Changing a nanobody against a YolD-like protein

The target is a YolD-like family protein from Bacillota.

Target sequence: MKEEDRGMKKWAPYKSLIEQGAALNKLRYQKNKIEKPKISNERAEEINSILSFYDNETLAIKYFKDGYLYWIEGKLDKIDPLFKCLEINKHTIAFKDIIEVIKK

Starting nanobody, numbered sequentially along the chain: QVQLVESGGGSVQAGGSLRLSCAASGYTSSLDVLGWFRQAPGKEREGVAALNTVFGGTYYADSVKGRFTVSLDNAKNTVYLQMNSLKPEDTALYYCAASTNALVNLDNPDKWDYWGQGTQVTVSA

The two are predicted to dock like this:
């Protein structure tokens, strides 16, 4: 998050302007949410293949969370096909939220 | 218990079409992958087509791409295999399969949980 210059305060001797700034940031966060992208058949097949035959490679994983896309990189600590999730660098990612997987 | 019942098999001349159906009962909301395998006499069972509801997408063996289409009717809990432009090489016993394991695919048949009894498809020259 890029922040405004904290040295540029006007008539705000109380916390009300800080509280208004936090409320505006929350509104921007909500307004900037996207829908979960659809992935192609080819992408879905590649994701399934990489995870099914995982052999301790380092992966970069693009995933969707609460309206935003993120990347995370590392080796998988756990793959749970029954609960449909994986663990990477202490993050748990549901299979349904995976958008892209790249072998490194 | 999940039960898979195939129908729609039969005999057809080369170039013809058939539509296989597989009705799933007993537990359908947790079937993450549904698909079709086939086994010709003297050959090993091979994957034909699959649909994954977790990652999305439809998967096909190279030998059937462009000719076969797998689809799912959620209202009837039924998976279909539309087989067009049939060849004698497509003659086989066709099995419906399903799994609660989201990582099964056409290349790991031993990991699929549920199997139908099979329906014969015969394609004459």
């Amino acid at each position: 998050m890029k922040e405004e210059d904290r040295g540029m305060k006007k008539w705000a001797p109380y916390k009300s302007l800080i509280e208004q700034g936090a409320a505006l940031n929350k509104l921007r966060y909500q307004k900037n949410k996207i829908e979960k992208p659809k992935i192609s058949n080819e992408r879905a097949e590649e994701i399934n293949s990489i995870l099914s035959f995982y052999d301790n490679e380092t992966l970069a994983i693009k995933y969707f969370k609460d309206g935003y896309l993120y990347w995370i990189e590392g080796k998988l600590d756990k793959i749970d096909p029954l609960f449909k999730c994986l663990e990477i660098n202490k993050h748990t990612i549901a299979f349904k939220d995976i958008i892209e997987v790249i072998k490194k | 218990q999940v039960q898979l019942v195939e129908s729609g098999g039969g005999s057809v001349q080369a170039g013809g079409s058939l539509r296989l159906s597989c009705a799933a009962s007993g537990y359908t909301s947790s079937l993450d992958v549904l698909g079709w395998f086939r086994q010709a006499p003297g050959k090993e069972r091979e994957g034909v087509a699959a649909l994954n509801t977790v990652f999305g997408g439809t998967y096909y063996a190279d030998s059937v791409k462009g000719r076969f289409t797998v689809s799912l009717d959620n209202a009837k809990n039924t998976v279909y295999l539309q087989m067009n432009s049939l060849k004698p090489e497509d003659t086989a016993l066709y099995y419906c399969a399903a799994s609660t394991n989201a990582l099964v695919n056409l290349d790991n048949p031993d990991k699929w949980d549920y199997w139908g009894q099979g329906t014969q498809v015969t394609v004459s020259a």

Nothing here has been made or tested, so all structures and binding effects are computed predictions.

The binder's Leu103, in CDR3, rests against the target's Leu51, Pro81 and Phe95, and its backbone hydrogen-bonds to Ser52. True or false: with L103N, it binds less well than its parent, the starting design?

Prediction: true, far less well. No reliable pose emerges, probably because a polar amide suits this greasy patch poorly.

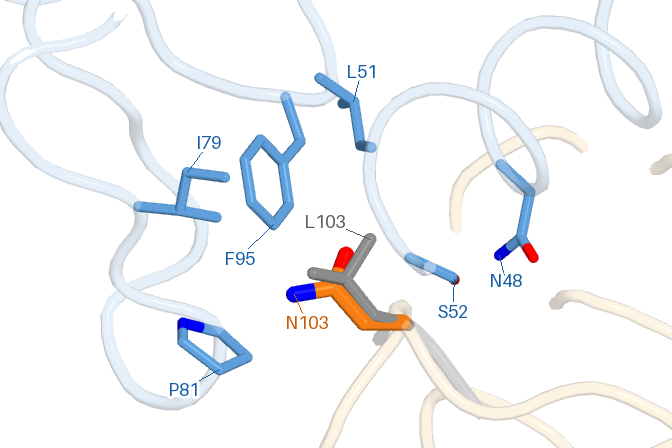
L103N overlaid on the parent's pose, with the old side chain gray, the new one orange, and target residues including Leu51, Pro81 and Phe95 blue. Only one of the repeated predictions is pictured each time, with dashes for its possible hydrogen bonds; the description keeps to bonds found in a majority of the models.

Gly57 in CDR2 grazes the target's Asn41, while Asn105 in CDR3 hydrogen-bonds to its Asn48 and Ser52. Would G57A+N105V outperform the parent?

Prediction: it would, and it becomes the parent. Ala57 meets the target's Ala44, and Val105 its Phe53. The added nonpolar contact may outweigh the lost hydrogen bonds, including one from the binder's Ala102 backbone, though neither change can be credited alone.

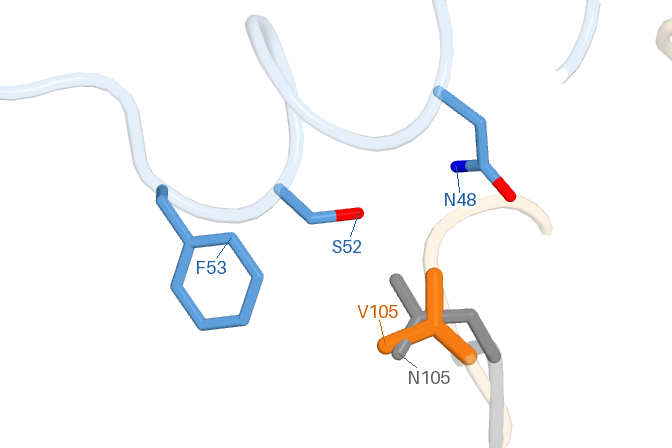
N105V beside the target's Asn48, Ser52 and Phe53.

Phe55 in CDR2 lies against the target's Ile47, Asn48, Leu51 and Phe95. Is F55M a gain or a loss for binding?

Prediction: a loss. Methionine touches only the target's Ala44 and Ile47, suggesting that a flexible chain cannot replace the ring's broad face.

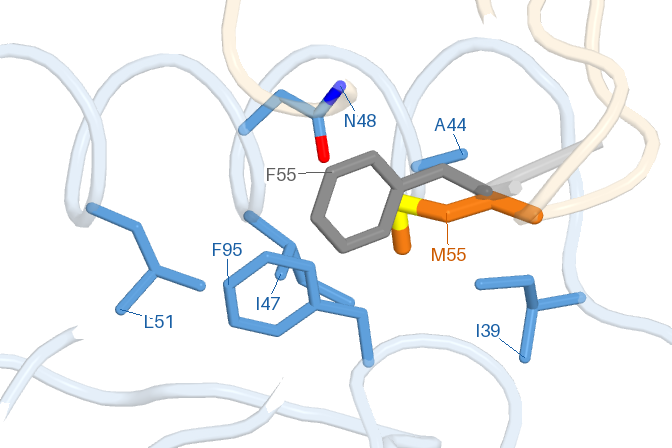
F55M among the target's Ala44, Ile47, Leu51 and Phe95.

Tyr59 in CDR2 leans on the target's Glu45 and hydrogen-bonds to its Asn48, while Val105 touches its Phe53. How would a binder carrying Y59N+V105S fare?

Prediction: likely worse than the parent. Asn59 keeps only the Glu45 contact and Ser105 has no steady partner, so either smaller, polar side chain may cost useful packing.

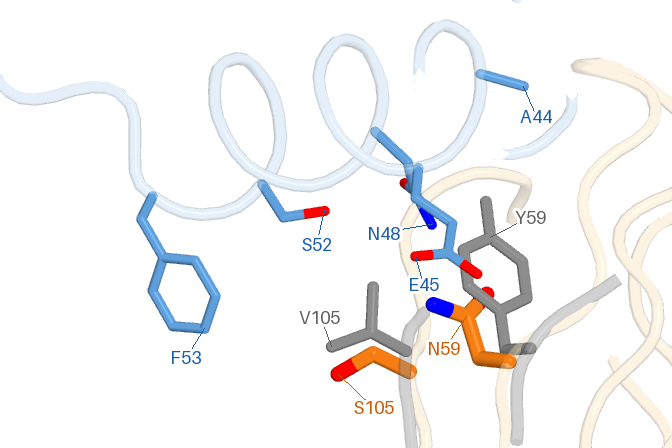
Y59N+V105S near the target's Glu45, Asn48 and Phe53.

In CDR3, Thr100 brushes the target's Pro81 and Asn101 sits against it. Does T100Y+N101V make the binder less sticky?

Prediction: yes, much less. The variant has no dependable pose. The changes might distort the loop, but the contacts cannot say.

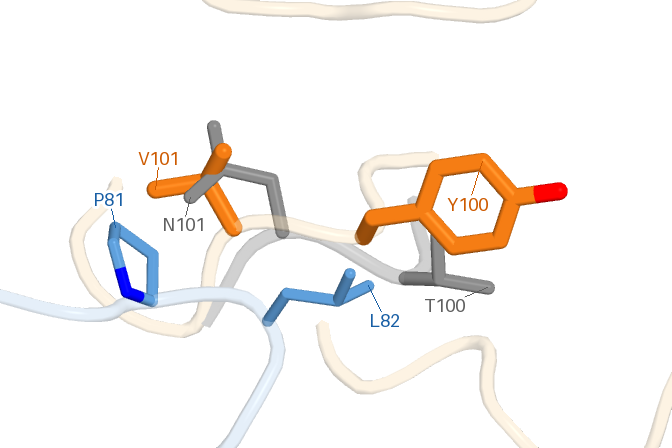
T100Y+N101V by the target's Pro81 and Leu82.

Tyr59 still contacts the target's Glu45 and Asn48, and Lys111 in CDR3 just reaches its Ser52. Imagine Y59F+K111R: how would affinity compare?

Prediction: higher, making this the new parent. Phe59 keeps both contacts without the hydroxyl's hydrogen bond, and Arg111 bonds to the target's Ser52 backbone. The binder's Asn52 gains a hydrogen bond to the target's Asn48, while its Thr58 loses one to Asn41. The ring seems to be enough at 59, although the two changes share the credit.

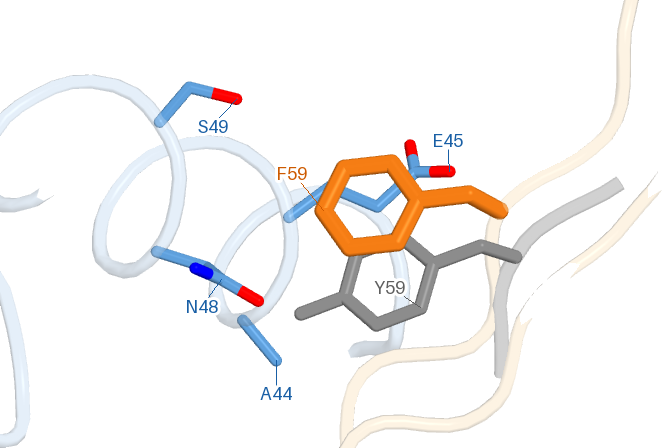
Y59F against the target's Glu45 and Asn48.

Ala57 sits on the target's Ala44 and Glu45, and Asn108 in CDR3 on its Phe53. True or false: A57F+N108Y weakens binding?

Prediction: true, by a wide margin. Tyr108 stays on Phe53 and Phe57 additionally reaches the target's Asn41 and Asn48, but the binder's Asn52 and Arg111 lose their hydrogen bonds. The extra bulk may push neighbors out of place.

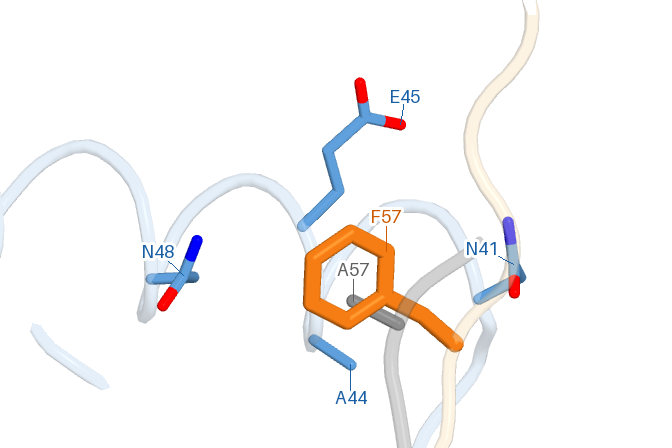
A57F beside the target's Asn41, Ala44, Glu45 and Asn48.

Phe55 occupies the patch around the target's Ile47, Leu51 and Phe95. Would F55W outperform the parent?

Prediction: no, it would underperform. Tryptophan reaches the target's Ile39 and hydrogen-bonds to the Phe95 backbone, but leaves Leu51. The binder's Asn52 and Ala57 also lose contacts, so the larger ring probably shifts CDR2.

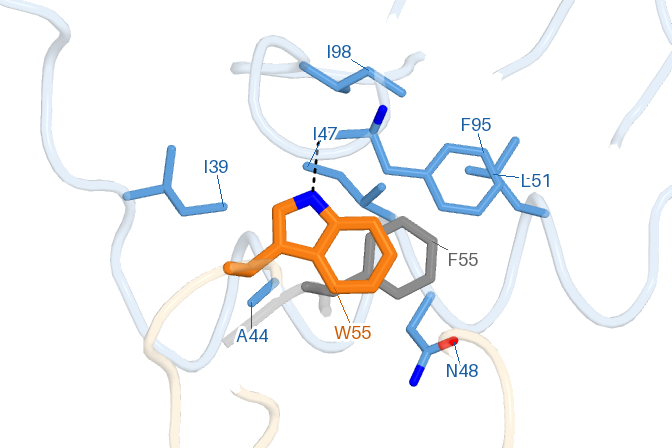
F55W among the target's Ile39, Ile47, Leu51 and Phe95.

Val105 now touches the target's Asn48 as well as Phe53. Is V105F a gain or a loss?

Prediction: a loss. The ring adds contact with the target's Ser49, but the binder's Arg111 loses its hydrogen bond. A compact side chain seems to fit better against this helix.

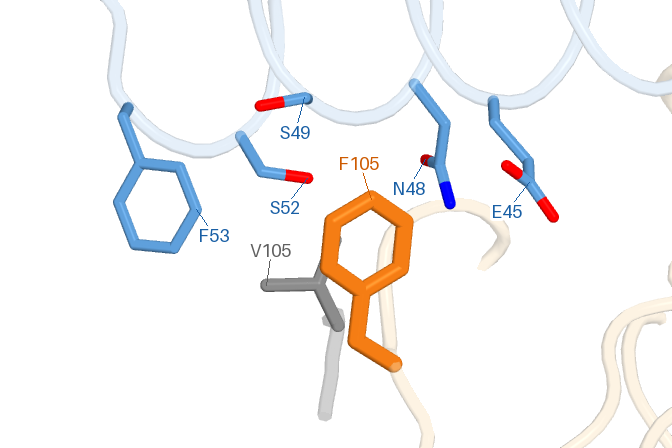
V105F near the target's Asn48, Ser49 and Phe53.

The binder's Asn52, in CDR2, hydrogen-bonds to the target's Asn48, and Ala57 lies on its Ala44 and Glu45. How would N52H+A57Q fare?

Prediction: likely far worse, with no trustworthy pose. Both side chains grow, which may crowd CDR2 where it meets the helix.

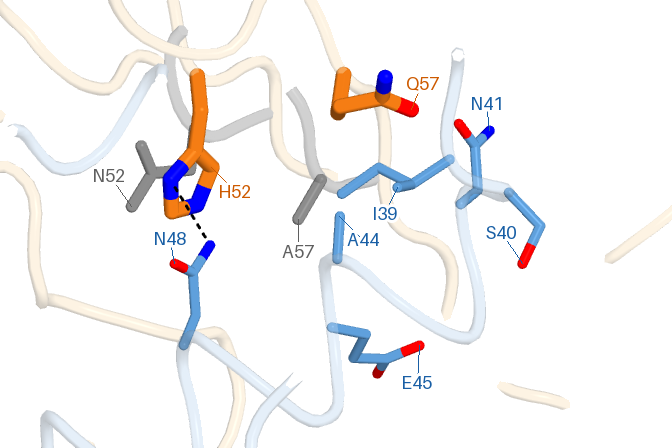
N52H+A57Q near the target's Ala44, Glu45 and Asn48.

Val104 in CDR3 only skims the target's Asn48 and Ser52. Does V104T make the binder less sticky?

Prediction: no, stickier, and the change is kept. Threonine is just as peripheral, but the binder's Asn52 now nestles against the target's Asn48, and Thr58 regains its hydrogen bond to Asn41. Any benefit from this similarly shaped, more polar residue is probably indirect.

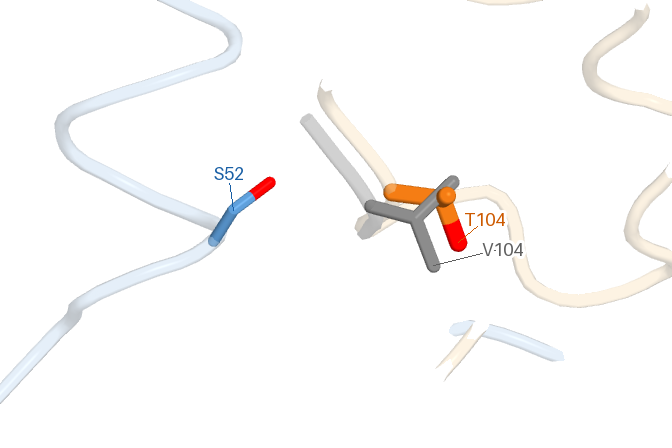
V104T beside the target's Ser52.

Thr58 in CDR2 hydrogen-bonds to the target's Asn41 through both backbone and side chain, and Asn101 touches its Pro81. Imagine T58S+N101Y: how would affinity compare?

Prediction: lower. Tyr101 stays on Pro81, while Ser58 keeps only the backbone bond. Threonine's methyl group may help aim its hydroxyl, though the tyrosine could also be responsible.

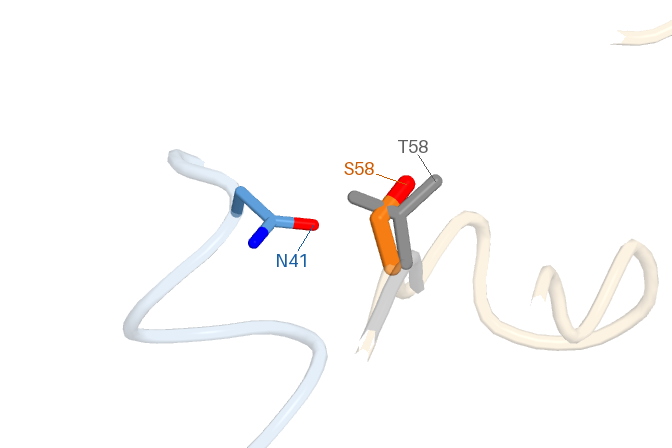
T58S beside the target's Asn41.

Ala102 in CDR3 tucks against the target's Phe95. True or false: with A102W, the binder no longer matches its parent?

Prediction: true, it falls far short. No convincing pose is found, which suggests there is too little room for an indole ring.

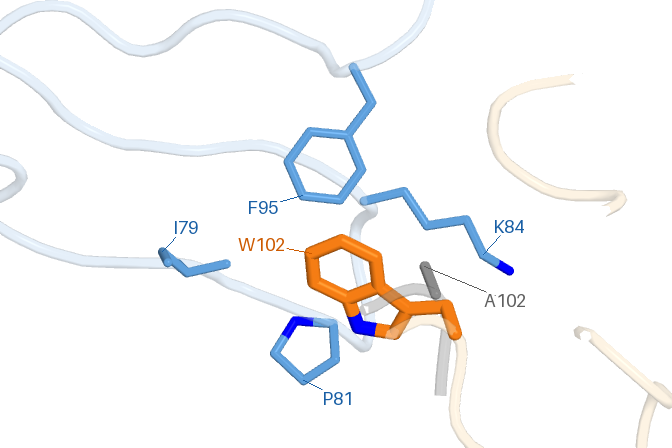
A102W among the target's Ile79, Pro81, Lys84 and Phe95.

Phe55 still covers the target's Ile47, Asn48, Leu51 and Phe95. Would F55N outperform the parent?

Prediction: no, it would do far worse. The variant finds no reliable pose, plausibly because a short amide leaves the hydrophobic patch uncovered.

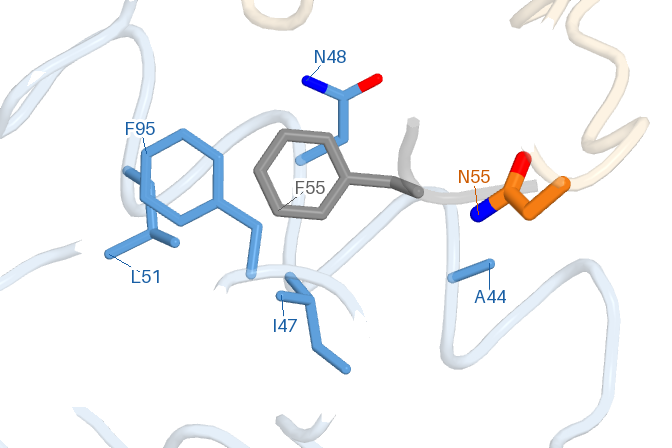
F55N overlaid on the parent's pose, near the target's Ile47, Leu51 and Phe95.

Neither Leu34 in CDR1 nor Trp112 in CDR3 makes lasting contact with the target. Is L34M+W112F a gain or a loss?

Prediction: a gain, and both changes carry forward. The new residues also stay clear of the target, but the binder's Ser30 gains a hydrogen bond to the target's Lys84, and Ala57 meets Asn48. Repacking within the nanobody may adjust its loops, though the contacts leave the cause open.

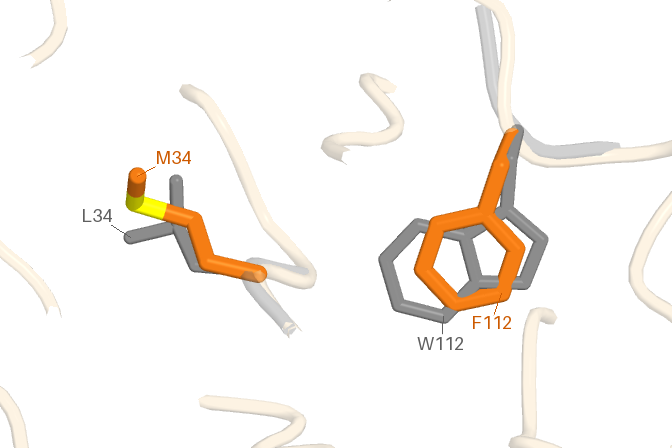
L34M+W112F, with no target residue close enough to draw.

Asn108 touches the target's Phe53, and Arg111 hydrogen-bonds to its Ser52 backbone. How would N108L+R111D fare?

Prediction: likely far worse. Leu108 keeps Phe53, but Asp111 loses touch with the target, and several binder residues slip off its Asn48. Aspartate is short and cannot donate arginine's hydrogen bond, which may explain part of the drop.

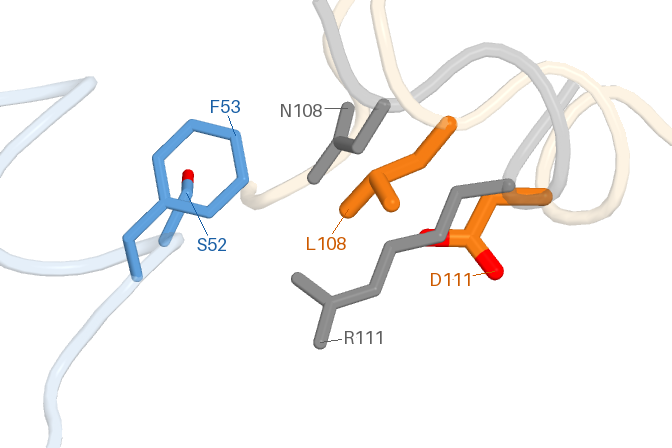
N108L+R111D near the target's Ser52 and Phe53.

Ser30 in CDR1 hydrogen-bonds to the target's Lys84, while Phe55 spans its Ile47, Asn48, Leu51 and Phe95. Does S30M+F55L make the binder less sticky?

Prediction: yes, much less. Met30 has no steady contact, and Leu55 gives up Ile47 and Leu51. The missing bond and the thinner packing could both contribute.

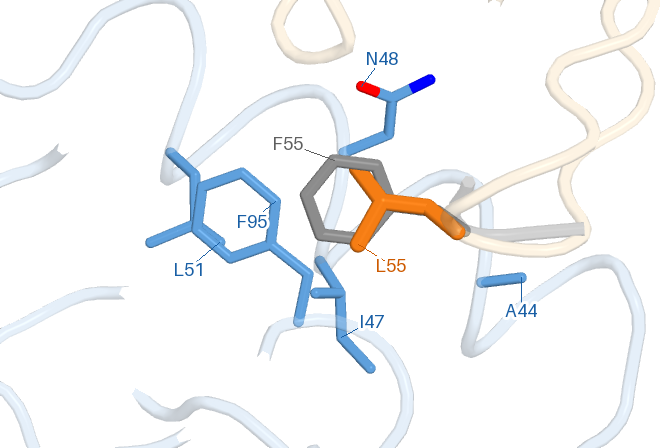
F55L among the target's Ile47, Asn48, Leu51 and Phe95.

The parent's Phe55 covers that same patch, and its Thr104 grazes the target's Asn48 and Ser52. Imagine F55L+T104P: how would affinity compare?

Prediction: far lower, with no dependable pose. Leucine may underfill the patch and proline may constrain CDR3, but their effects cannot be separated.

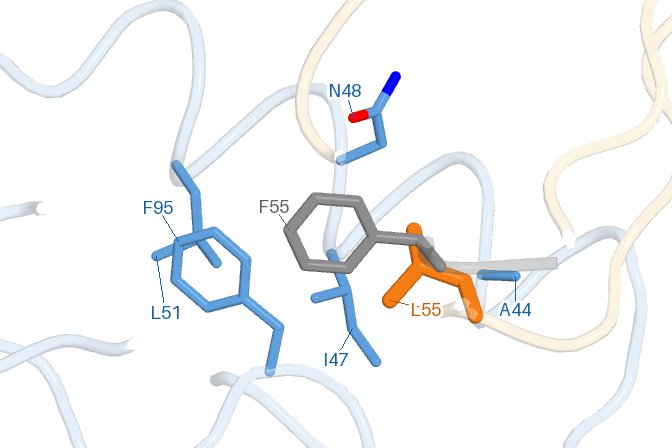
F55L near the target's Ala44, Ile47, Leu51 and Phe95.

Ala57 rests on the target's Ala44 and Asn48. True or false: A57H weakens binding?

Prediction: true, greatly. Histidine reaches the target's Asn41 and Glu45 and hydrogen-bonds to Asn48, but the binder's Asn52 loses its hold on Asn48, and Ser30 its bond to Lys84. As with the other large residues tried here, crowding is a likely cause.

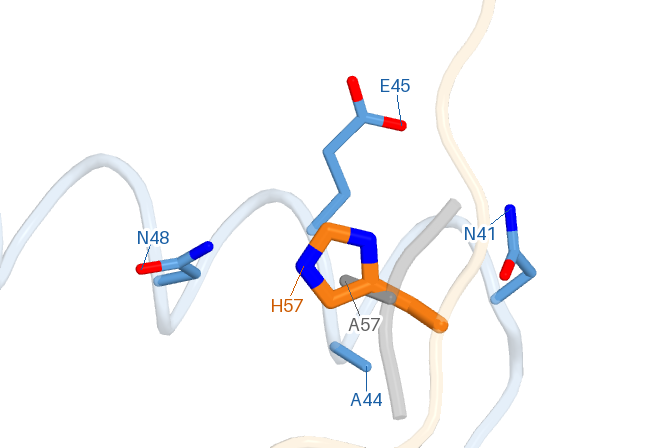
A57H beside the target's Asn41, Ala44, Glu45 and Asn48.

The best design overall carries L34M+G57A+Y59F+V104T+N105V+K111R+W112F. It has a confidently modelled interface and is predicted to bind far better than the starting nanobody.

Final sequence: QVQLVESGGGSVQAGGSLRLSCAASGYTSSLDVMGWFRQAPGKEREGVAALNTVFGATFYADSVKGRFTVSLDNAKNTVYLQMNSLKPEDTALYYCAASTNALTVLDNPDRFDYWGQGTQVTVSA

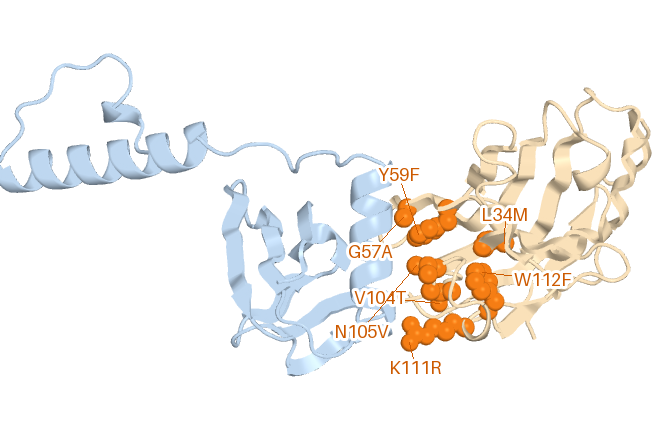
The final complex, with the target pale blue, the binder pale orange and the changed side chains as orange spheres.

The predictions favor a binder that covers the target's hydrophobic surface around Ile47, Leu51, Pro81 and Phe95 with phenylalanine at 55 and leucine at 103, supported by Val54 and a small Ala102. Along the target's helix from Asn41 to Phe53, they favor alanine at 57, a phenyl ring at 59 and a compact valine at 105, with threonine at the peripheral position 104.

Polar contacts complete the modelled interface. The binder's Ser30 hydrogen-bonds to the target's Lys84, and its Asp32 forms a salt bridge there. Its Asn52, Thr58 and Arg111 bond to the target's Asn48, Asn41 and Ser52 backbone, respectively. Met34 and Phe112 are favored as a pair, away from the interface.

The predictions argue against asparagine at 55 or 103, any of the tried substitutes for Phe55, and bulky side chains at 57, 102 or 105. On this target, a larger residue that gains contacts of its own often costs its neighbors theirs.